Engineer: The target is a LytTr DNA-binding domain protein from Paenibacillaceae: MKENYEIFGVKVVGEKEYGEHEFFSIEDIYFIDIWSPKKNYHVPRIHTKDGTYTVPLTLEAFKKGFSCFSHFVQLDNGNLVNIKQIERVVETAYATTVHFKNCKESANVSRNKKHIITHILDRDRRPK

The starting design is a 64-residue minibinder: QENVHYLLFEGIDVEELQKALKALKKNVRKLVKEIKNKNMKKFLQSTIESYEKEVEEKIKKELQ

This is the structural model for those sequences.
């Protein structure tokens, strides 16, 4: 159950602006969603505590590769969320999102997936 | 005109991509020795394949 594996990617510093190629740790990932830097070109966007990265892979590749981790969960069609890193849940009449510490970006939660985050909150309340 | 279709990382120098690929291969070789999970092994190896394709396409475009 090691999470210190590193992934190689390029940092996204603006809408069409890239930084250095860096290794980032799986344990630092908040969530992954899909981003379209060009029309008809969809790439994963990996949100971490150290910034946002992209890689020439697909969200499906991440879903398959990360299946060894029980805490990486699809909460919406277009994401993969590290539920251990969720800081806050925001629920409105029209949408549910999960939020992360020091991160402006949030992940959507589809209606049929809401039970997953409620269960996590109940677990966190119990004494160890 | 259709000219950089397959390049995810426009503006990234081919030399930098080649250095990154070299570092990636070294890292993945080490990790695969420790990892038992078949899907994680395949994922890490697929990162190499994806970067190799990016380098190949970038070199191909720059020769044009």

Where does it sit?

Analyst: Binder helix 1 lies against target Tyr18 and Tyr41, helix 2 crosses the target's strands at Phe8, His21 and Phe23, and helix 3 covers a largely hydrophobic patch including target Leu57, Phe62 and Phe66. All structures and outcomes here are computed predictions, with no binding measured.

Engineer: Is Leu8→Val/Leu24→Val likely to make the binder stickier?

Analyst: Yes, likely stickier, and it becomes the running best. In helix 1, Val8 trades a backbone hydrogen bond to target Tyr18 and contact with Tyr41 for target Val43 and Thr54. In helix 2, Val24 still meets target Phe8. Shorter side chains may seat the helices better, but neither substitution is isolated.

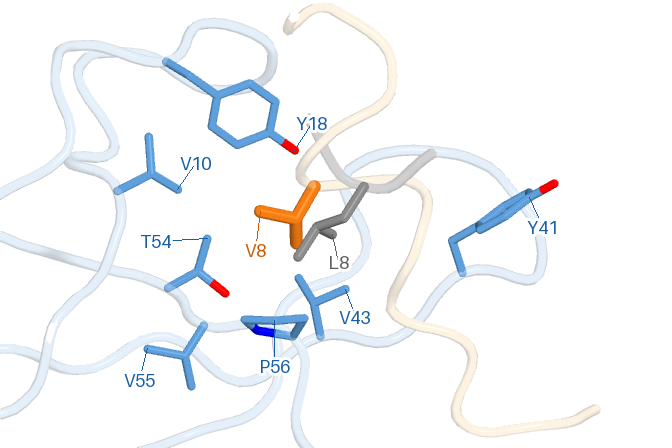
Leu8→Val, with the old side chain gray, the new orange, and target residues including Tyr18, Val43 and Thr54 blue. These views use one predicted model apiece and draw its polar contacts as dashes; a bond that most other predictions lack is treated as absent in the text.

Engineer: Does Leu7→Ser/Asn27→Glu make it a better binder?

Analyst: No, a worse one by prediction. Ser7 gives up most of leucine's contact with target loop residues Pro37, Lys38 and Tyr41. Glu27 in helix 2 loses a hydrogen bond to the backbone of target Glu6. Either loss could matter.

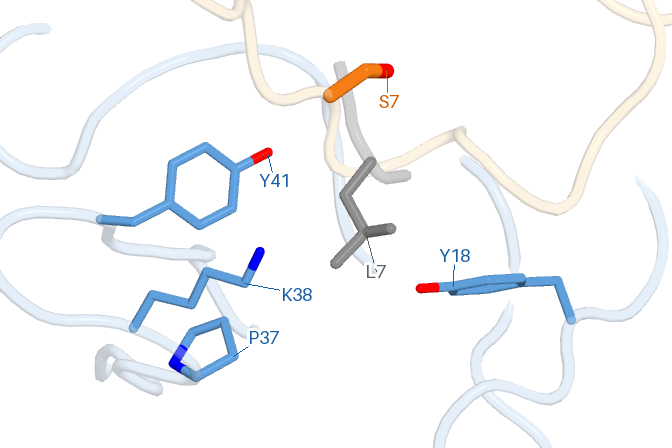
Leu7→Ser beside target Pro37, Lys38 and Tyr41.

Engineer: Which way does affinity move with Gln1→Asp/Glu10→Gln/Ser50→Asp?

Analyst: Sharply downward in the model, which finds no reliable placement. Previously, binder Glu10 paired with target Lys38, and Ser50 hydrogen-bonded to the backbone of target Pro56. Aspartate cannot donate such a bond and glutamine lacks the charge, but these remain guesses at the cause.

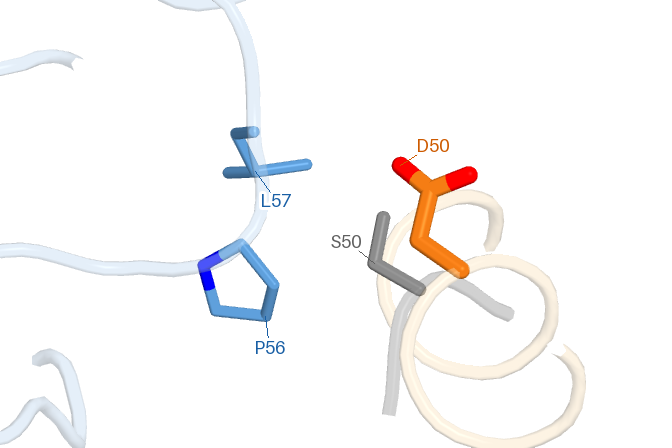
Ser50→Asp overlaid on the earlier pose, near target Pro56 and Leu57.

Engineer: Is Leu7→Trp likely to make it stickier?

Analyst: No, likely unchanged, so leucine stays. The larger ring keeps target Pro37 and exchanges Lys38 and Tyr41 for Lys16 and Tyr18, apparently an even trade.

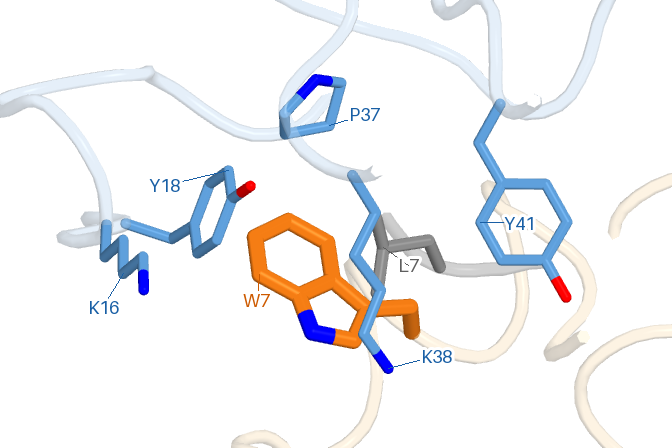
Leu7→Trp among target Lys16, Tyr18 and Pro37.

Engineer: Does Asn3→Ile/Glu16→Ser improve the binder?

Analyst: No, it is predicted to be no different, and is dropped. Binder position 3 grazes target Thr58 instead of His42, while position 16 loses faint contact with target Glu20 and His21. Both seem peripheral.

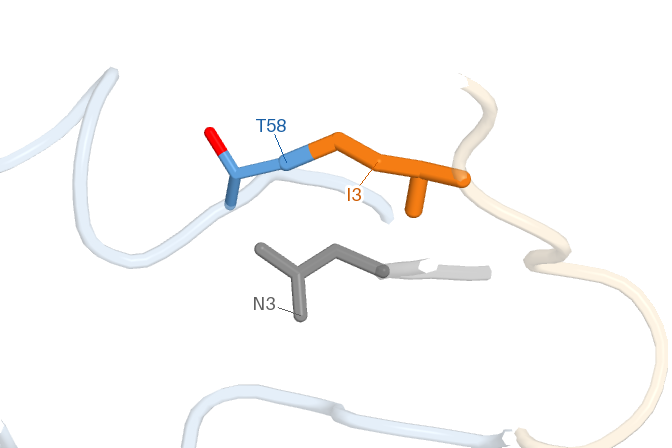
Asn3→Ile near target Thr58, with the old binder overlaid on the new pose.

Engineer: Where does affinity go with Gln1→Arg/Phe9→Leu/Thr47→Asp?

Analyst: Downward, by prediction, and the binder shifts. Its Leu9 keeps target His21 but loses Pro56. In helix 3, Asp47 leaves target Leu57 to hydrogen-bond with the backbone of target Phe8. Binder His5 also loses target Pro56 and Leu57, so a loosened hold on that loop may be responsible.

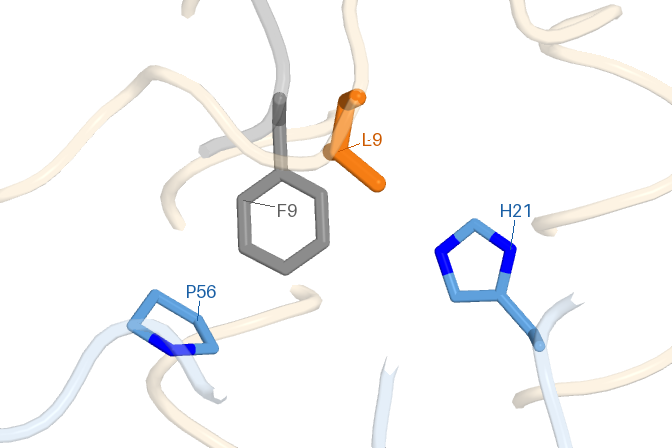
Phe9→Leu beside target His21 and Pro56.

Engineer: Is Leu31→Phe/Phe43→Ala/Tyr51→Leu likely to be stickier?

Analyst: No, likely far less sticky, with no dependable docking. In helix 3, Phe43 had covered target Ile7, Leu57, Ala61, Phe62, Gly65 and Phe66, and Tyr51 had hydrogen-bonded to target His21. Removing both rings plausibly empties the interface, though added bulk beside target Tyr5 at position 31 could contribute.

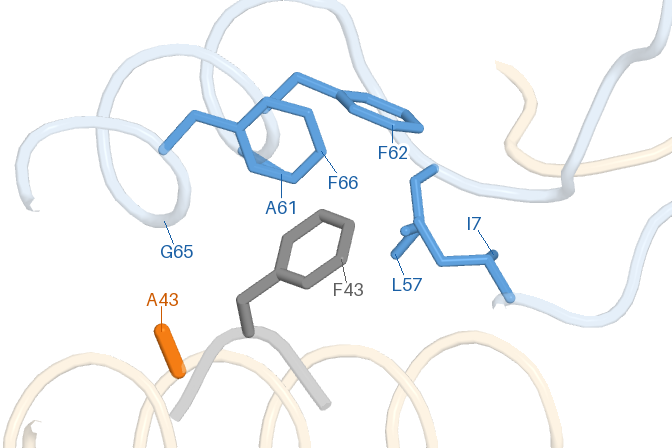
Phe43→Ala overlaid on the earlier pose, facing target Leu57, Phe62 and Phe66.

Engineer: Does Leu7→Glu/Ala23→Ile/Asn27→Gln make a better binder?

Analyst: Yes, it is predicted to, and all three join the running best. In helix 2, Ile23 reaches target Phe23 as well as Phe8, and Gln27 stays against target Phe23. Binder Glu7 only brushes target Lys16, Pro37 and Lys38. Extra hydrophobic coverage or complementary charge could explain the gain.

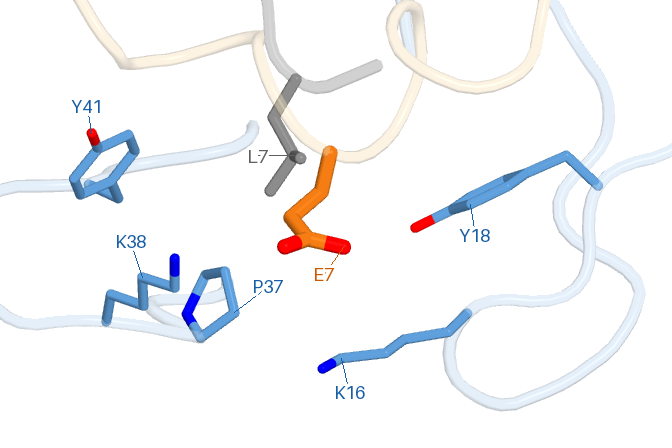
Leu7→Glu near target Lys16, Pro37 and Lys38.

Engineer: Which direction does affinity take with Tyr6→Val/Ala20→Leu?

Analyst: Steeply downward in the prediction. Binder position 6 has no lasting contact either way, and position 20 still meets target Phe8 and His21. Leucine might crowd helix 2 against the strands, but the contacts don't explain the drop.

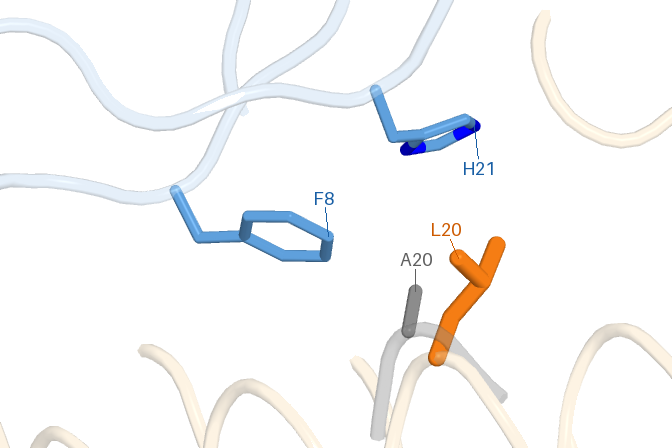
Ala20→Leu against target Phe8 and His21.

Engineer: Is Phe43→Val alone likely to make it stickier?

Analyst: No, likely less sticky. Valine retains target Leu57, Ala61 and Gly65 but misses Ile7, Phe62 and Phe66, and binder Asn39 loses its hydrogen bond to target Ser67. Valine appears too short to fill this patch.

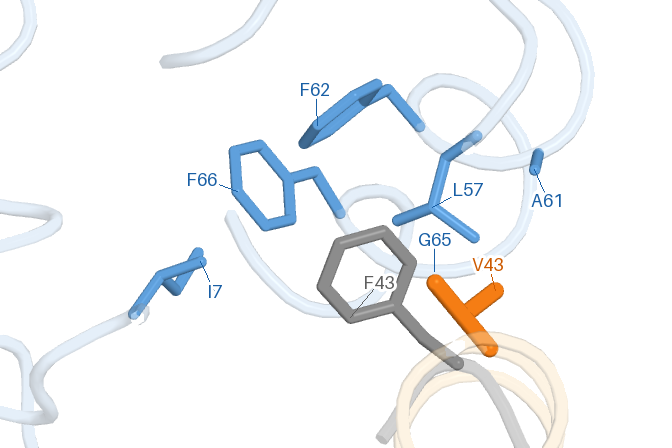
Phe43→Val facing target Ile7, Phe62 and Phe66.

Engineer: Does Val4→Ser/Ile23→Tyr/Ile35→Phe improve it?

Analyst: No, the modelled binder is far worse. Its Ser4 loses target His42, and Tyr23 abandons target Phe8 while hydrogen-bonding to Glu6. Loop residue Phe35 adds target Phe69, but binder Glu34 loses its salt bridge to target Lys2. The new contacts apparently cannot repay the losses.

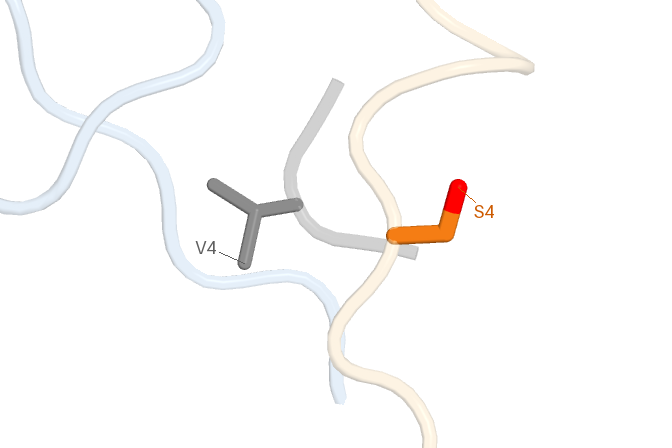
Val4→Ser, with the old binder overlaid on the new pose and no target residue close enough to draw.

Engineer: Which way does affinity move with Leu31→Val/Phe43→Leu?

Analyst: Nowhere; predicted affinity stays put, as does the running best. Binder Val31 still meets target Tyr5. Leu43 loses target Ile7 and Leu57 but holds Phe62 and Phe66, which valine missed. Reaching those rings may matter more than being aromatic.

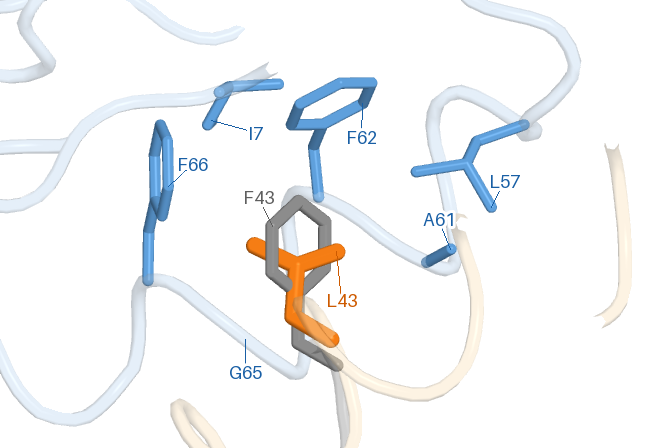
Phe43→Leu facing target Ala61, Phe62 and Phe66.

Engineer: Is Ile12→Tyr/Tyr51→Phe likely to add stickiness?

Analyst: No, it is likely less sticky. Loop residue Tyr12 hydrogen-bonds to the backbone of target Gly19. Binder Phe51, lacking a hydroxyl, loses the bond to target His21 and settles against target Phe8, Val10 and Val55. Binder Ala20 and Ile23 both lose target Phe8, suggesting a cost to helix 2.

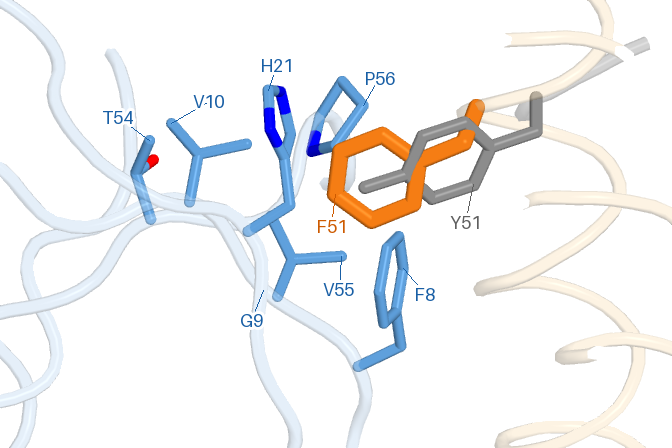
Tyr51→Phe among target Phe8, Val10, His21 and Pro56.

Engineer: Does His5→Phe/Val24→Leu/Asn37→Ala give a better binder?

Analyst: No, a much worse one is predicted. Binder Phe5 adds target Val55 and Leu57, Ala37 loses target Met1, and Leu24 keeps target Phe8. Meanwhile binder Ile23 loses that ring, and Tyr51 its bond to target His21. Crowding at position 24 would fit the first step, but is unproven.

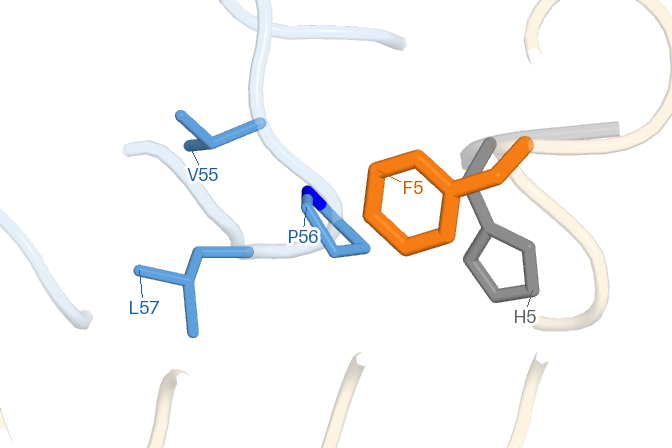
His5→Phe beside target Val55, Pro56 and Leu57.

Engineer: Where does affinity go with Leu44→Tyr?

Analyst: Upward in the model, making this the running best. Leucine at this helix 3 position had no consistent contact. Tyrosine lies along target Tyr5, Glu6 and Ile7 and hydrogen-bonds to the Glu6 backbone. Its long ring and polar tip probably suit this stretch of strand.

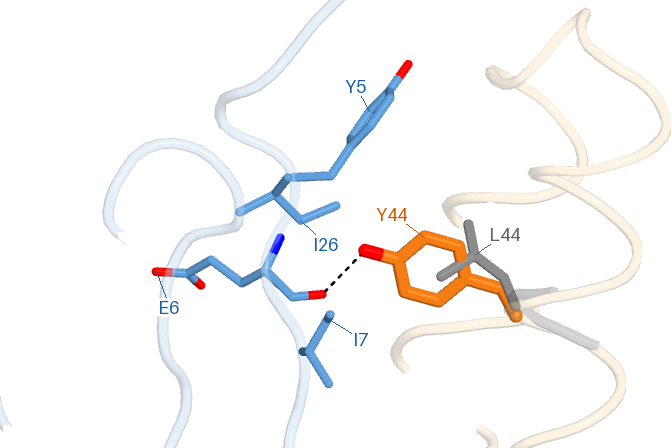
Leu44→Tyr alongside target Tyr5, Glu6 and Ile7.

Engineer: Is Glu16→Ser/Asn37→Asp/Met40→Leu likely to be stickier?

Analyst: No, likely unchanged, so it is not kept. Binder Ser16 loses a hydrogen bond to target His21, and Asp37 loses target Met1. In helix 3, Leu40 preserves target Phe66, Cys68 and Phe69 and adds Tyr5, seemingly an adequate hydrophobic replacement.

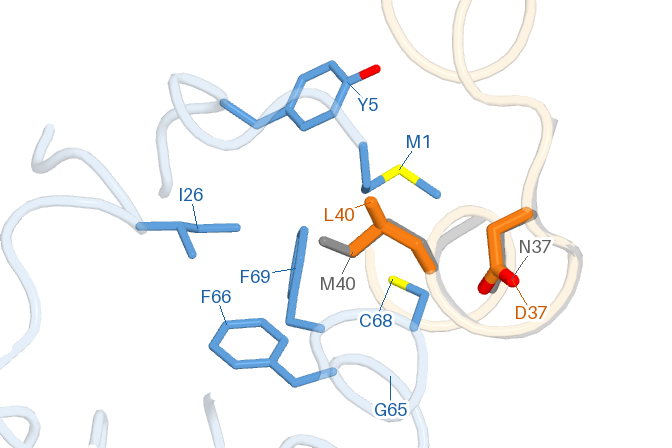
Met40→Leu/Asn37→Asp near target Met1, Tyr5, Cys68 and Phe69.

Engineer: Does Met40→Leu/Ser50→Asn make it better?

Analyst: No, it is predicted to be no different. Here binder Leu40 trades target Phe66 for Tyr5. Asn50 preserves the bond to the backbone of target Pro56, presumably because its amide can donate as serine's hydroxyl does.

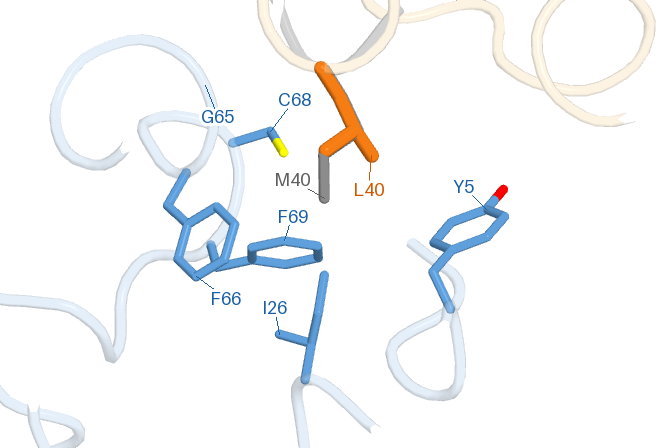
Met40→Leu among target Tyr5, Phe66 and Phe69.

Engineer: Which design comes out best overall?

Analyst: The one carrying Leu7→Glu/Leu8→Val/Ala23→Ile/Leu24→Val/Asn27→Gln/Leu44→Tyr, predicted to bind far better than the start, with a confidently modelled interface: QENVHYEVFEGIDVEELQKALKIVKKQVRKLVKEIKNKNMKKFYQSTIESYEKEVEEKIKKELQ

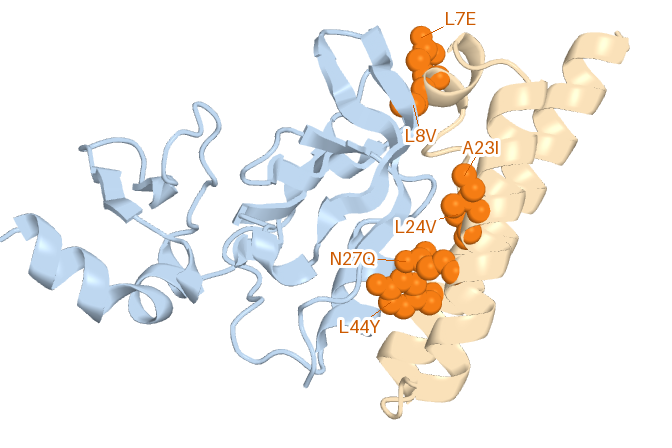
The final complex, with the target pale blue, the binder pale orange and substituted side chains as orange spheres.

Engineer: What does this target want from a binder?

Analyst: On helix 3, the predictions favor a hydrophobic residue at 43 long enough to reach target Phe62 and Phe66, methionine or leucine at 40, and tyrosine at 44 along target Tyr5 to Ile7. Positions 43 and 44 have the cleanest evidence.

Combined substitutions suggest the rest. Helix 2 does well with compact Ala20 and Val24 over target Phe8, and Ile23 spanning that ring and target Phe23. The favored helix 1 has Val8 against target Val43, Phe9 against target Pro56, and Glu7, which forms salt bridges with target Lys16 and Lys38 in the final model. Serine or asparagine at 50 and tyrosine at 51 supply hydrogen bonds.

The predictions disfavor short side chains at 43 and, less certainly, extra bulk at 20, 23 or 24, aspartate at 47 or 50, and removing the hydroxyl at 51.